The target is a bacterial beta/gamma crystallin 'Greek key' domain-containing protein.

Target sequence: MLARLALPLLFIAAPAFAQEPMSGAEFEAYATGRTLTYAAEGGVFGTEQYLPGRRVIWAFTDDICKEGSWYEDRDMICFAYEDPSAPQCWKFWREGDGLKAQFEGDPAGTELSEVAQSDEPLRCPGPDVGV

Starting binder sequence: MSEVEKEVEEFKEAIKEFLEESPIIQNTKYKAKFYLQLFVVRVLHREGKDDKVSEVRKLIFEFEKTEHKNKKEALDFIDKIFDALFKIVRER

Predicted starting complex, target first:
């Protein structure tokens, strides 16, 4: 009579890691000195140059450049381009070799993904001379 | 009403709610510009209408640049943007 060996299945607990959003220090280390292009599902959304001192130059697709700065607020990276009293805050994560971002309070829940990076300054689209 | 039209209507209401709950200042409009462009790019791509994105984007830029007298005028401009977007998604 062969004894049945009832080995308990070793549950390899898949590590349940909830990736926290990037801290300001992590974001600064990644971004400063780079120009990053972000896309939504349907195409390029905009490009941002990250300068020393937490300063930025941003352009939406087909728009002029705007200068700004960023700071960390809790788990967000907040950008001030116009009025610093109402900043534009994002959560950032590393995803593959790039970044993924969510706009705070985005009604649609759309994510942006980094699709290009460069060490070159942002080439602003020329201002519309027809104003 | 089609599924895309329902989605567009729901997003329109969400944007109007955001603007109702916020002071209508330049930075609020710049946030709305982010929301609007994220949605428009995504929805028109799914509808095979990437070539129409610039048309709606122009209205979104105009919204940001317009000085609105009061909250009602800002919300009326949102209606103008969504009227254009509805027209696009209804085309065959």
């Amino acid at each position: 009579m062969l004894a049945r060996l009832a080995l308990p299945l070793l549950f390899i607990a898949a590590p349940a890691f909830a990736q926290e959003p990037m801290s300001g220090a992590e974001f600064e280390a990644y971004a400063t000195g780079r120009t990053l292009t972000y896309a939504a599902e349907g195409g390029v959304f905009g490009t941002e140059q990250y300068l020393p001192g937490r300063r930025v130059i941003w352009a939406f697709t087909d728009d002029i450049c705007k200068e700004g700065s960023w700071y960390e607020d809790r788990d967000m990276i907040c950008f001030a381009y116009e009025d610093p009293s109402a900043p534009q805050c994002w959560k950032f994560w590393r995803e593959g070799d790039g970044l993924k971002a969510q706009f705070e309070g985005d009604p649609a829940g759309t994510e942006l993904s980094e699709v290009a990076q460069s060490d070159e300054p942002l080439r602003c689209p020329g201002p519309d001379v027809g104003v | 009403m089609s599924e895309v039209e329902k989605e567009v209507e729901e997003f329109k209401e969400a944007i109007k709610e955001f603007l109702e709950e916020s002071p209508i200042i330049q930075n609020t409009k710049y946030k709305a510009k982010f929301y609007l462009q994220l949605f428009v790019v995504r929805v028109l791509h799914r509808e095979g209408k990437d070539d129409k994105v610039s048309e709606v984007r122009k209205l979104i830029f105009e919204f940001e640049k317009t000085e609105h007298k009061n909250k009602k005028e800002a919300l009326d401009f949102i209606d103008k943007i969504f009227d254009a977007l509805f027209k696009i998604v209804r085309e065959r």

All structures and binding effects here are computed rather than measured, and may be mistaken.

## Variant 1: Y35->R

Y35->R replaces a tyrosine in the binder's helix 2 that lies against target F103, G105, D106 and P107 and hydrogen-bonds to the G105 backbone. The binder is now predicted to bind less readily, so the start remains the parent sequence. The complex cannot be modelled reliably, which leaves the arginine's contacts unknown.

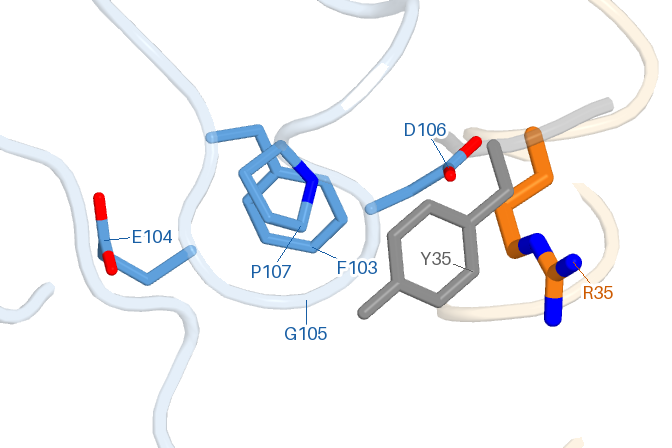
Y35->R, with the old side chain in gray, the new one in orange and target residues F103 to P107 in blue. The close-ups each come from a single predicted structure, whose polar contacts are dashed; a bond that most other predictions lack is treated as absent in the text.

## Variant 2: Y35->T

Y35->T puts a short, branched, polar side chain where the same ring meets target F103 and the G105 to P107 loop. The prediction flags a possible affinity loss, and the mutation is dropped. Again the binder's placement is too uncertain to give contacts, though threonine may be too short to cover this loop.

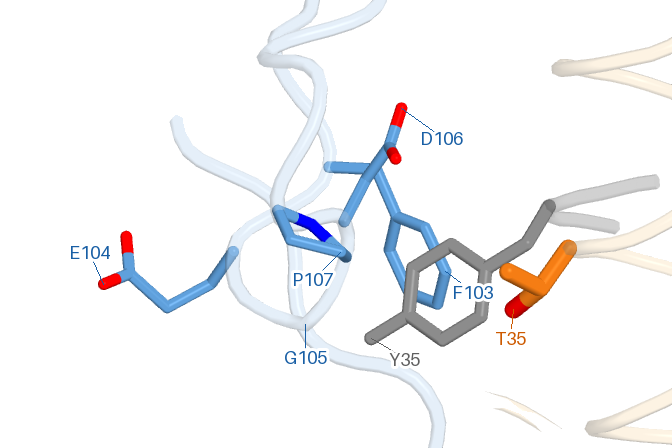
Y35->T beside target F103, G105, D106 and P107.

## Variant 3: Q37->M

Q37->M changes a helix 2 glutamine that rests on target F45 and F60. With methionine in place, predicted binding rises sharply, and this variant becomes the parent sequence.

M37 touches the same rings, which probably suit a nonpolar thioether better than an amide they give no good hydrogen-bond partner. Elsewhere, binder L38 reaches target W90 and binder H45 bonds to the target's E41 backbone, while binder N27 loses its bond to target A86.

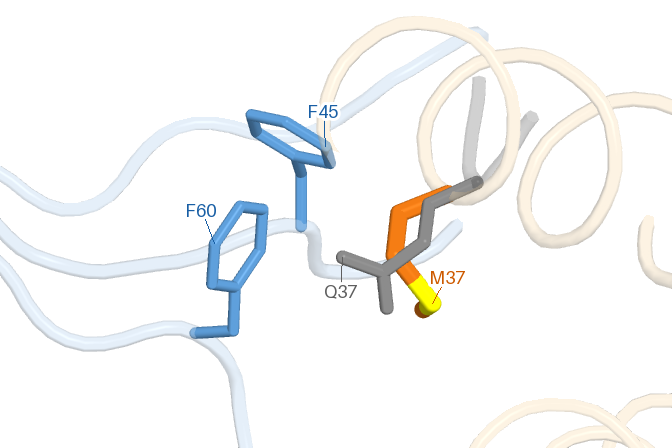
Q37->M with target F45 and F60.

## Variant 4: Y35->V

Y35->V substitutes a small hydrophobic residue for the ring that spans target F103, G105, D106 and P107. It is likely a major setback for predicted binding and is not kept. V35 reaches only F103, and F11 and A14 in the binder's helix 1 lose their hold on the target's P107 and A108 stretch. Hydrophobicity without reach appears insufficient here.

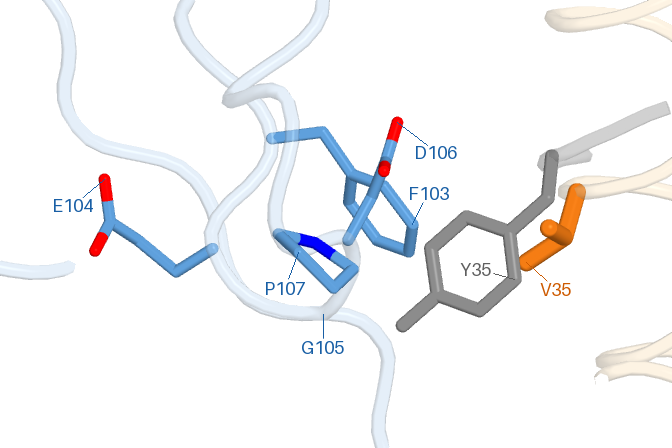
Y35->V next to target F103 through P107.

## Variant 5: H45->F

H45->F alters a helix 2 histidine that touches target G42 and G43 and hydrogen-bonds to the E41 backbone. The binder is expected to engage the target less readily, so H45 stays. Phenylalanine sits against target E41 and G42, but its ring cannot make the hydrogen bond. The exposed backbone of this glycine-rich turn probably prefers a polar partner.

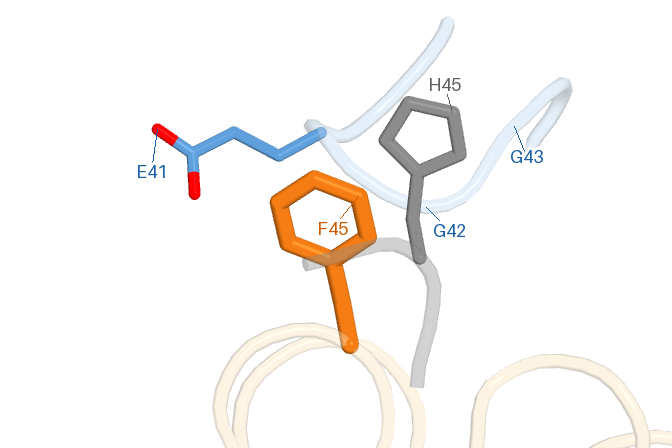
H45->F with target E41, G42 and G43.

## Variant 6: L38->F

L38->F enlarges a helix 2 leucine nestled among target F45, W90, F103, T110 and L112. The computed result points to a large affinity loss, and leucine is retained. F38 keeps F45, T110 and L112 and adds target A40, but loses W90 and F103. The rigid ring may be unable to settle into a space that fits leucine.

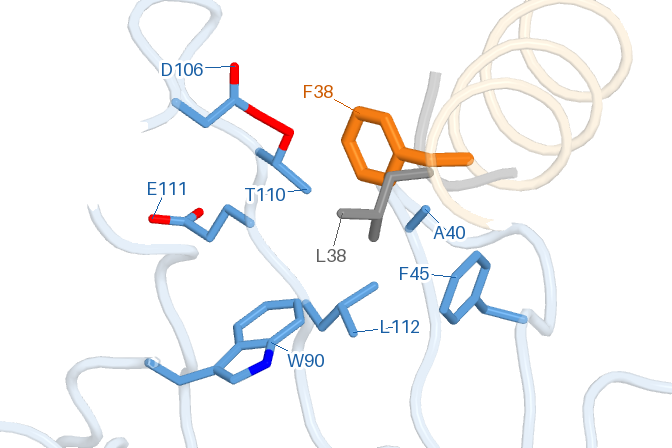
L38->F among target A40, F45, W90, T110 and L112.

## Variant 7: Y30->W

Y30->W widens a helix 2 ring that contacts target F60, K66 and Y81. With tryptophan in place, modelled binding falls steeply, and the parent sequence stands.

W30 keeps those neighbours, adds target W58 and E82, and hydrogen-bonds to target Q88. However, binder F11 and A14 come away from the target's P107 loop. The bulkier ring may shift the binder, gaining local contacts at the expense of distant ones.

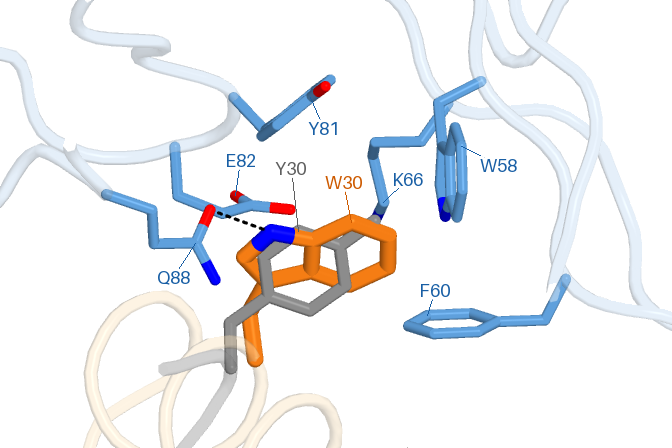
Y30->W with target W58, F60, K66, Y81, E82 and Q88.

## Variant 8: Y35->R

Y35->R, now in the parent sequence carrying M37, again replaces the ring on target F103 and G105 to P107. It is predicted to be a severe setback and is discarded. R35 only grazes F103, G105 and P107, and binder F11 and A14 lose their contacts with that loop. A flexible, charged chain seems a poor substitute for a flat face against proline and backbone.

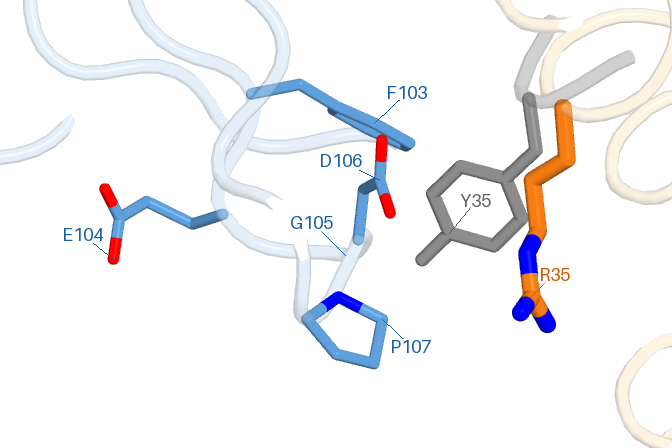
Y35->R near target F103, G105 and P107.

## Variant 9: Y30->T

Y30->T shrinks the side chain that leans on target F60, K66 and Y81. In the prediction the binder binds less readily, so this variant is set aside. T30 touches target K66, Y81 and E82 and hydrogen-bonds to E82, but no longer reaches F60. The binder's helix 1 also loses the target's P107 and A108, which may outweigh the new polar contacts in this sequence.

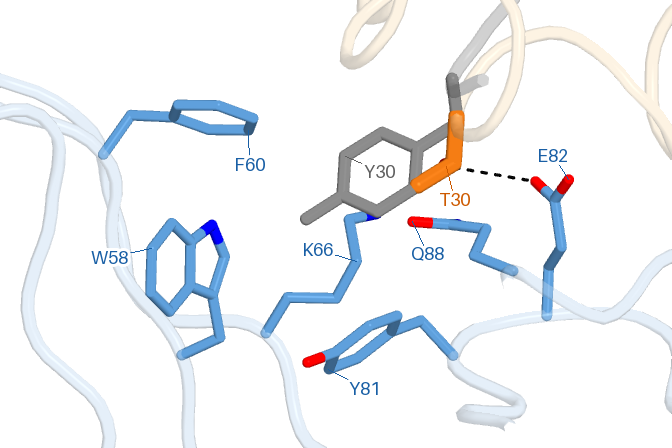
Y30->T with target F60, K66, Y81 and E82.

## Variant 10: F34->Y

F34->Y adds a hydroxyl to a helix 2 ring surrounded by target F45, W58, F60, Y81, Q88, W90 and F103. The prediction flags a possible affinity gain, and Y34 joins M37 in the parent sequence.

Y34 lets go of W58 and Y81 but keeps the rest. Binder Y30 leaves target F60 and K66 and bonds to E82, while binder Y35 bonds to the target's E104 backbone. The benefit may come from this resettling as much as from the hydroxyl itself.

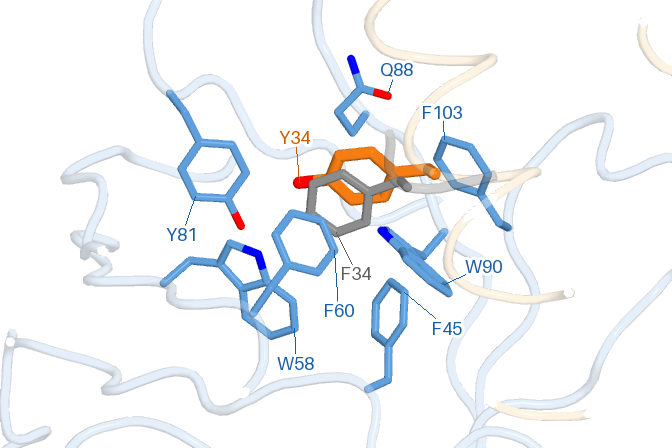
F34->Y amid target F45, W58, F60, Y81, Q88, W90 and F103.

## Variant 11: Y34->E

Y34->E puts an acid in place of the ring contacting target F45, F60, Q88, W90 and F103. With glutamate there, predicted binding stays about level, and the parent sequence keeps Y34. E34 touches only F103, while binder V41 gains target A40 and binder H45 bonds to the target's G42 backbone. The contacts do not explain why losing so much aromatic packing costs so little.

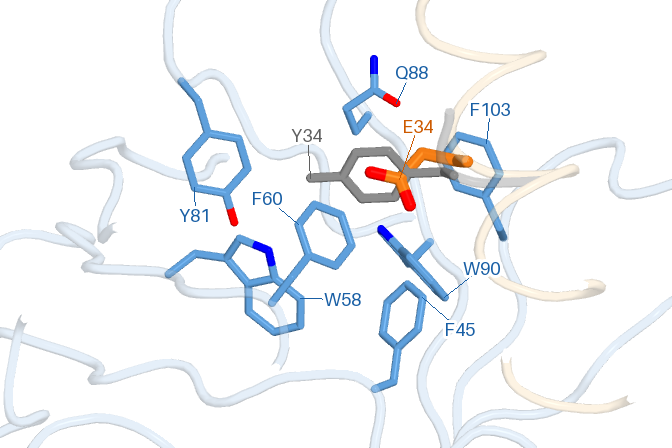
Y34->E with target F45, F60, Q88, W90 and F103.

## Variant 12: Y30->T

Y30->T, this time alongside Y34, removes a tyrosine that hydrogen-bonds to target E82 and touches A86 and Q88. It is likely an improvement in predicted binding and is carried forward.

T30 contacts only Q88. Further along the helix, binder V41 gains target A40 and binder H45 bonds to the target's G42 backbone. The same mutation hurt when the binder had F34, so its effect depends on position 34. With Y34, Y30 has already left target F60 and K66, which perhaps makes its ring dispensable.

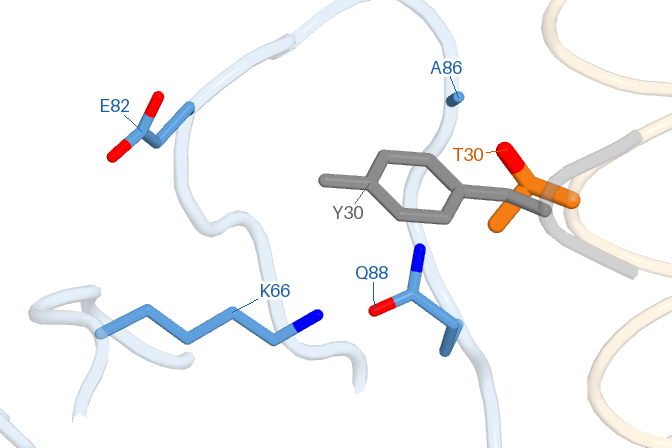
Y30->T beside target K66, E82, A86 and Q88.

## Variant 13: Y35->F

Y35->F strips the hydroxyl from the tyrosine that covers target F103, G105, D106 and P107 and bonds to the G105 backbone. The binder is expected to bind much as before, and Y35 is kept. F35 loses the hydrogen bond but preserves all of that packing. Given the losses with arginine, threonine and valine, the aromatic ring appears to be what counts.

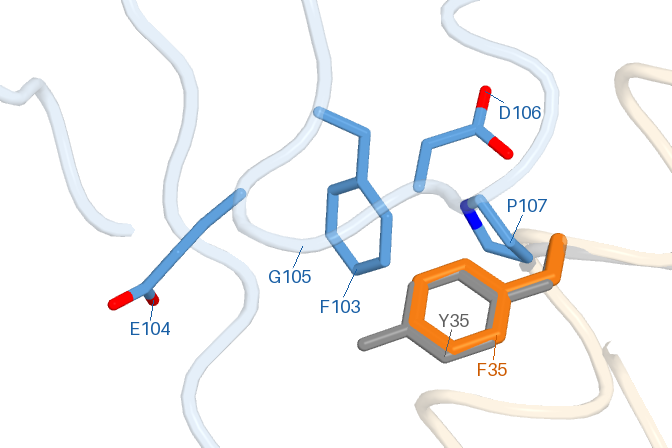
Y35->F against target F103, G105, D106 and P107.

## Variant 14: F61->H

F61->H changes a ring in the binder's helix 3 that adjoins target F60 and D63. The prediction suggests no real change in affinity, and the mutation is not adopted. H61 still touches F60 and hydrogen-bonds to D63, while binder R57 gains a salt bridge to D63 and a bond to the target's D62 backbone. These polar contacts may only repay the cost of displacing water.

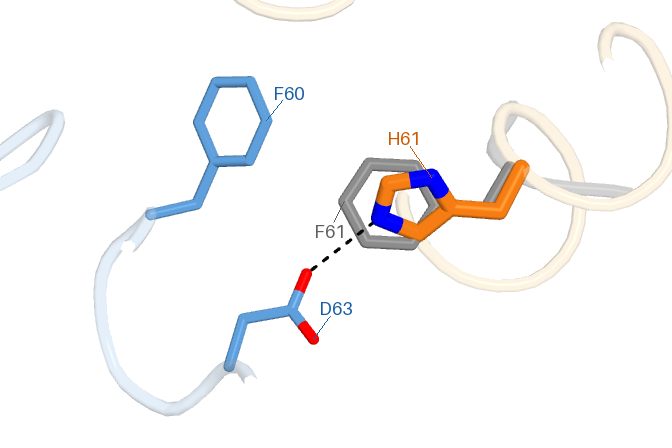
F61->H with target F60 and D63.

## Variant 15: N27->E

N27->E adds a negative charge early in the binder's helix 2, where asparagine touches target A86. With glutamate in place, computed binding holds roughly steady, and the parent sequence is unchanged. E27 makes the same contact, suggesting that this peripheral site accepts either an amide or an acid.

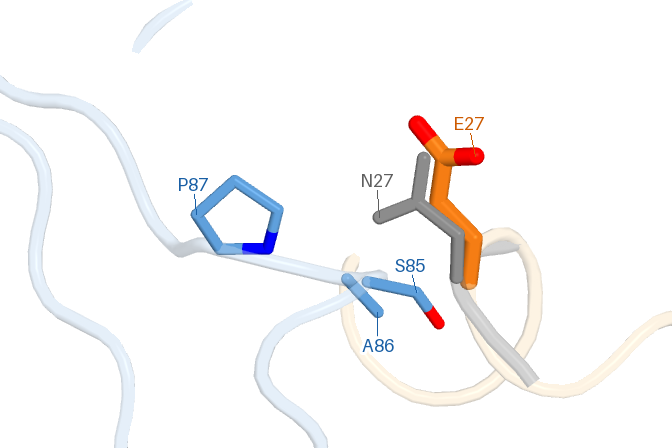
N27->E near target S85, A86 and P87.

## Variant 16: Y34->T

Y34->T shortens the residue that sits among target F45, F60, Q88, W90 and F103 and now hydrogen-bonds to Q88. It is a predicted setback, so tyrosine remains. T34 still bonds to Q88 and touches F103 but loses the other rings, and the binder's helix 1 sheds some contacts. Lost packing cannot be the whole reason, since glutamate was tolerated in an earlier parent sequence. Threonine's poorer fit in helices may contribute.

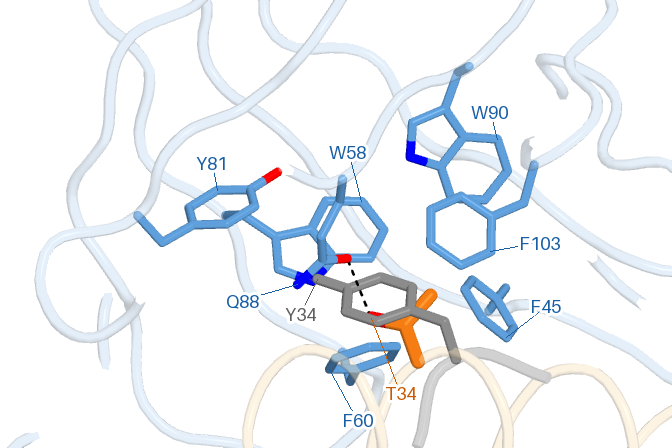
Y34->T with target F45, F60, Q88, W90 and F103.

## Variant 17: V41->M

V41->M lengthens a helix 2 valine lying against target A40, G43 and F45. The binder is now predicted to bind far less readily, and valine is retained. M41 meets the same residues, but binder M37 loses target F45, binder L38 loses target W90, and binder Y35 moves its hydrogen bond from target G105 to E104. The longer chain probably crowds the site and unseats its neighbours.

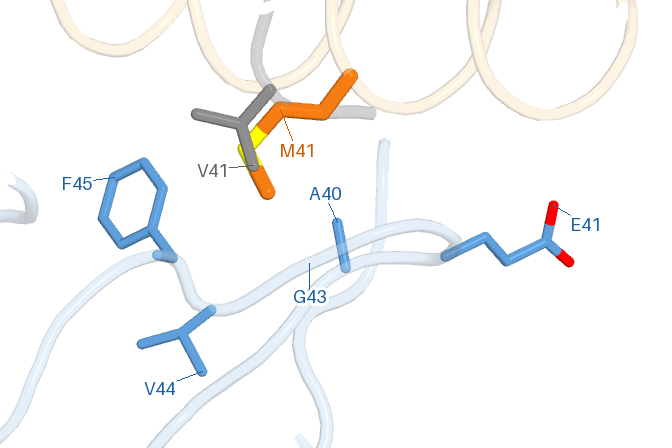
V41->M beside target A40, G43 and F45.

## Final design

The best design is variant 12, which carries Y30->T/F34->Y/Q37->M. It is predicted to bind far better than the start, and its interface is modelled with confidence.

Final binder sequence: MSEVEKEVEEFKEAIKEFLEESPIIQNTKTKAKYYLMLFVVRVLHREGKDDKVSEVRKLIFEFEKTEHKNKKEALDFIDKIFDALFKIVRER

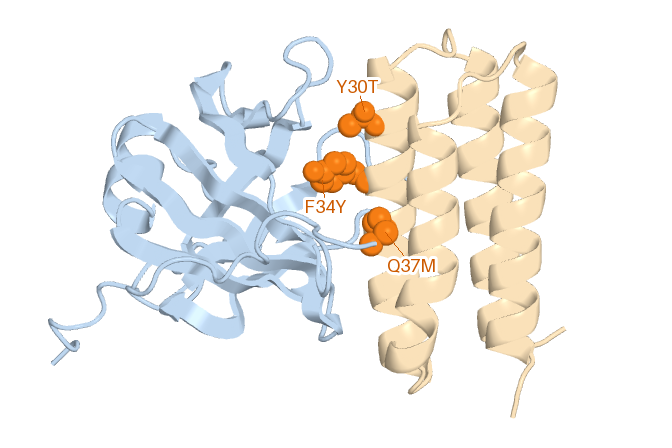
The whole final complex, with the target in pale blue, the binder in pale orange and the side chains changed by Y30->T/F34->Y/Q37->M as orange spheres.

## What the target wants

The predictions favor a binder whose helix 2 lays a well-fitted, largely nonpolar face across target F45, F60, W90 and F103. On the binder, they favor methionine over glutamine at 37, leucine at 38, a compact valine at 41, and tyrosine or phenylalanine at 35 to cover the target's G105 to P107 loop. Binder position 34 does better with tyrosine than with phenylalanine or threonine, although glutamate is tolerated. Threonine at 30 helps alongside Y34 but hurts alongside F34.

Around that core, the predictions favor histidine at binder position 45, able to bond to the target's backbone, and binder F11 and A14 resting on the target's P107 loop. The mutations tried at binder positions 27 and 61 make little difference. The things to avoid are a non-aromatic residue at 35, phenylalanine at 45, and extra bulk at 30, 38 or 41, even when it adds local contacts.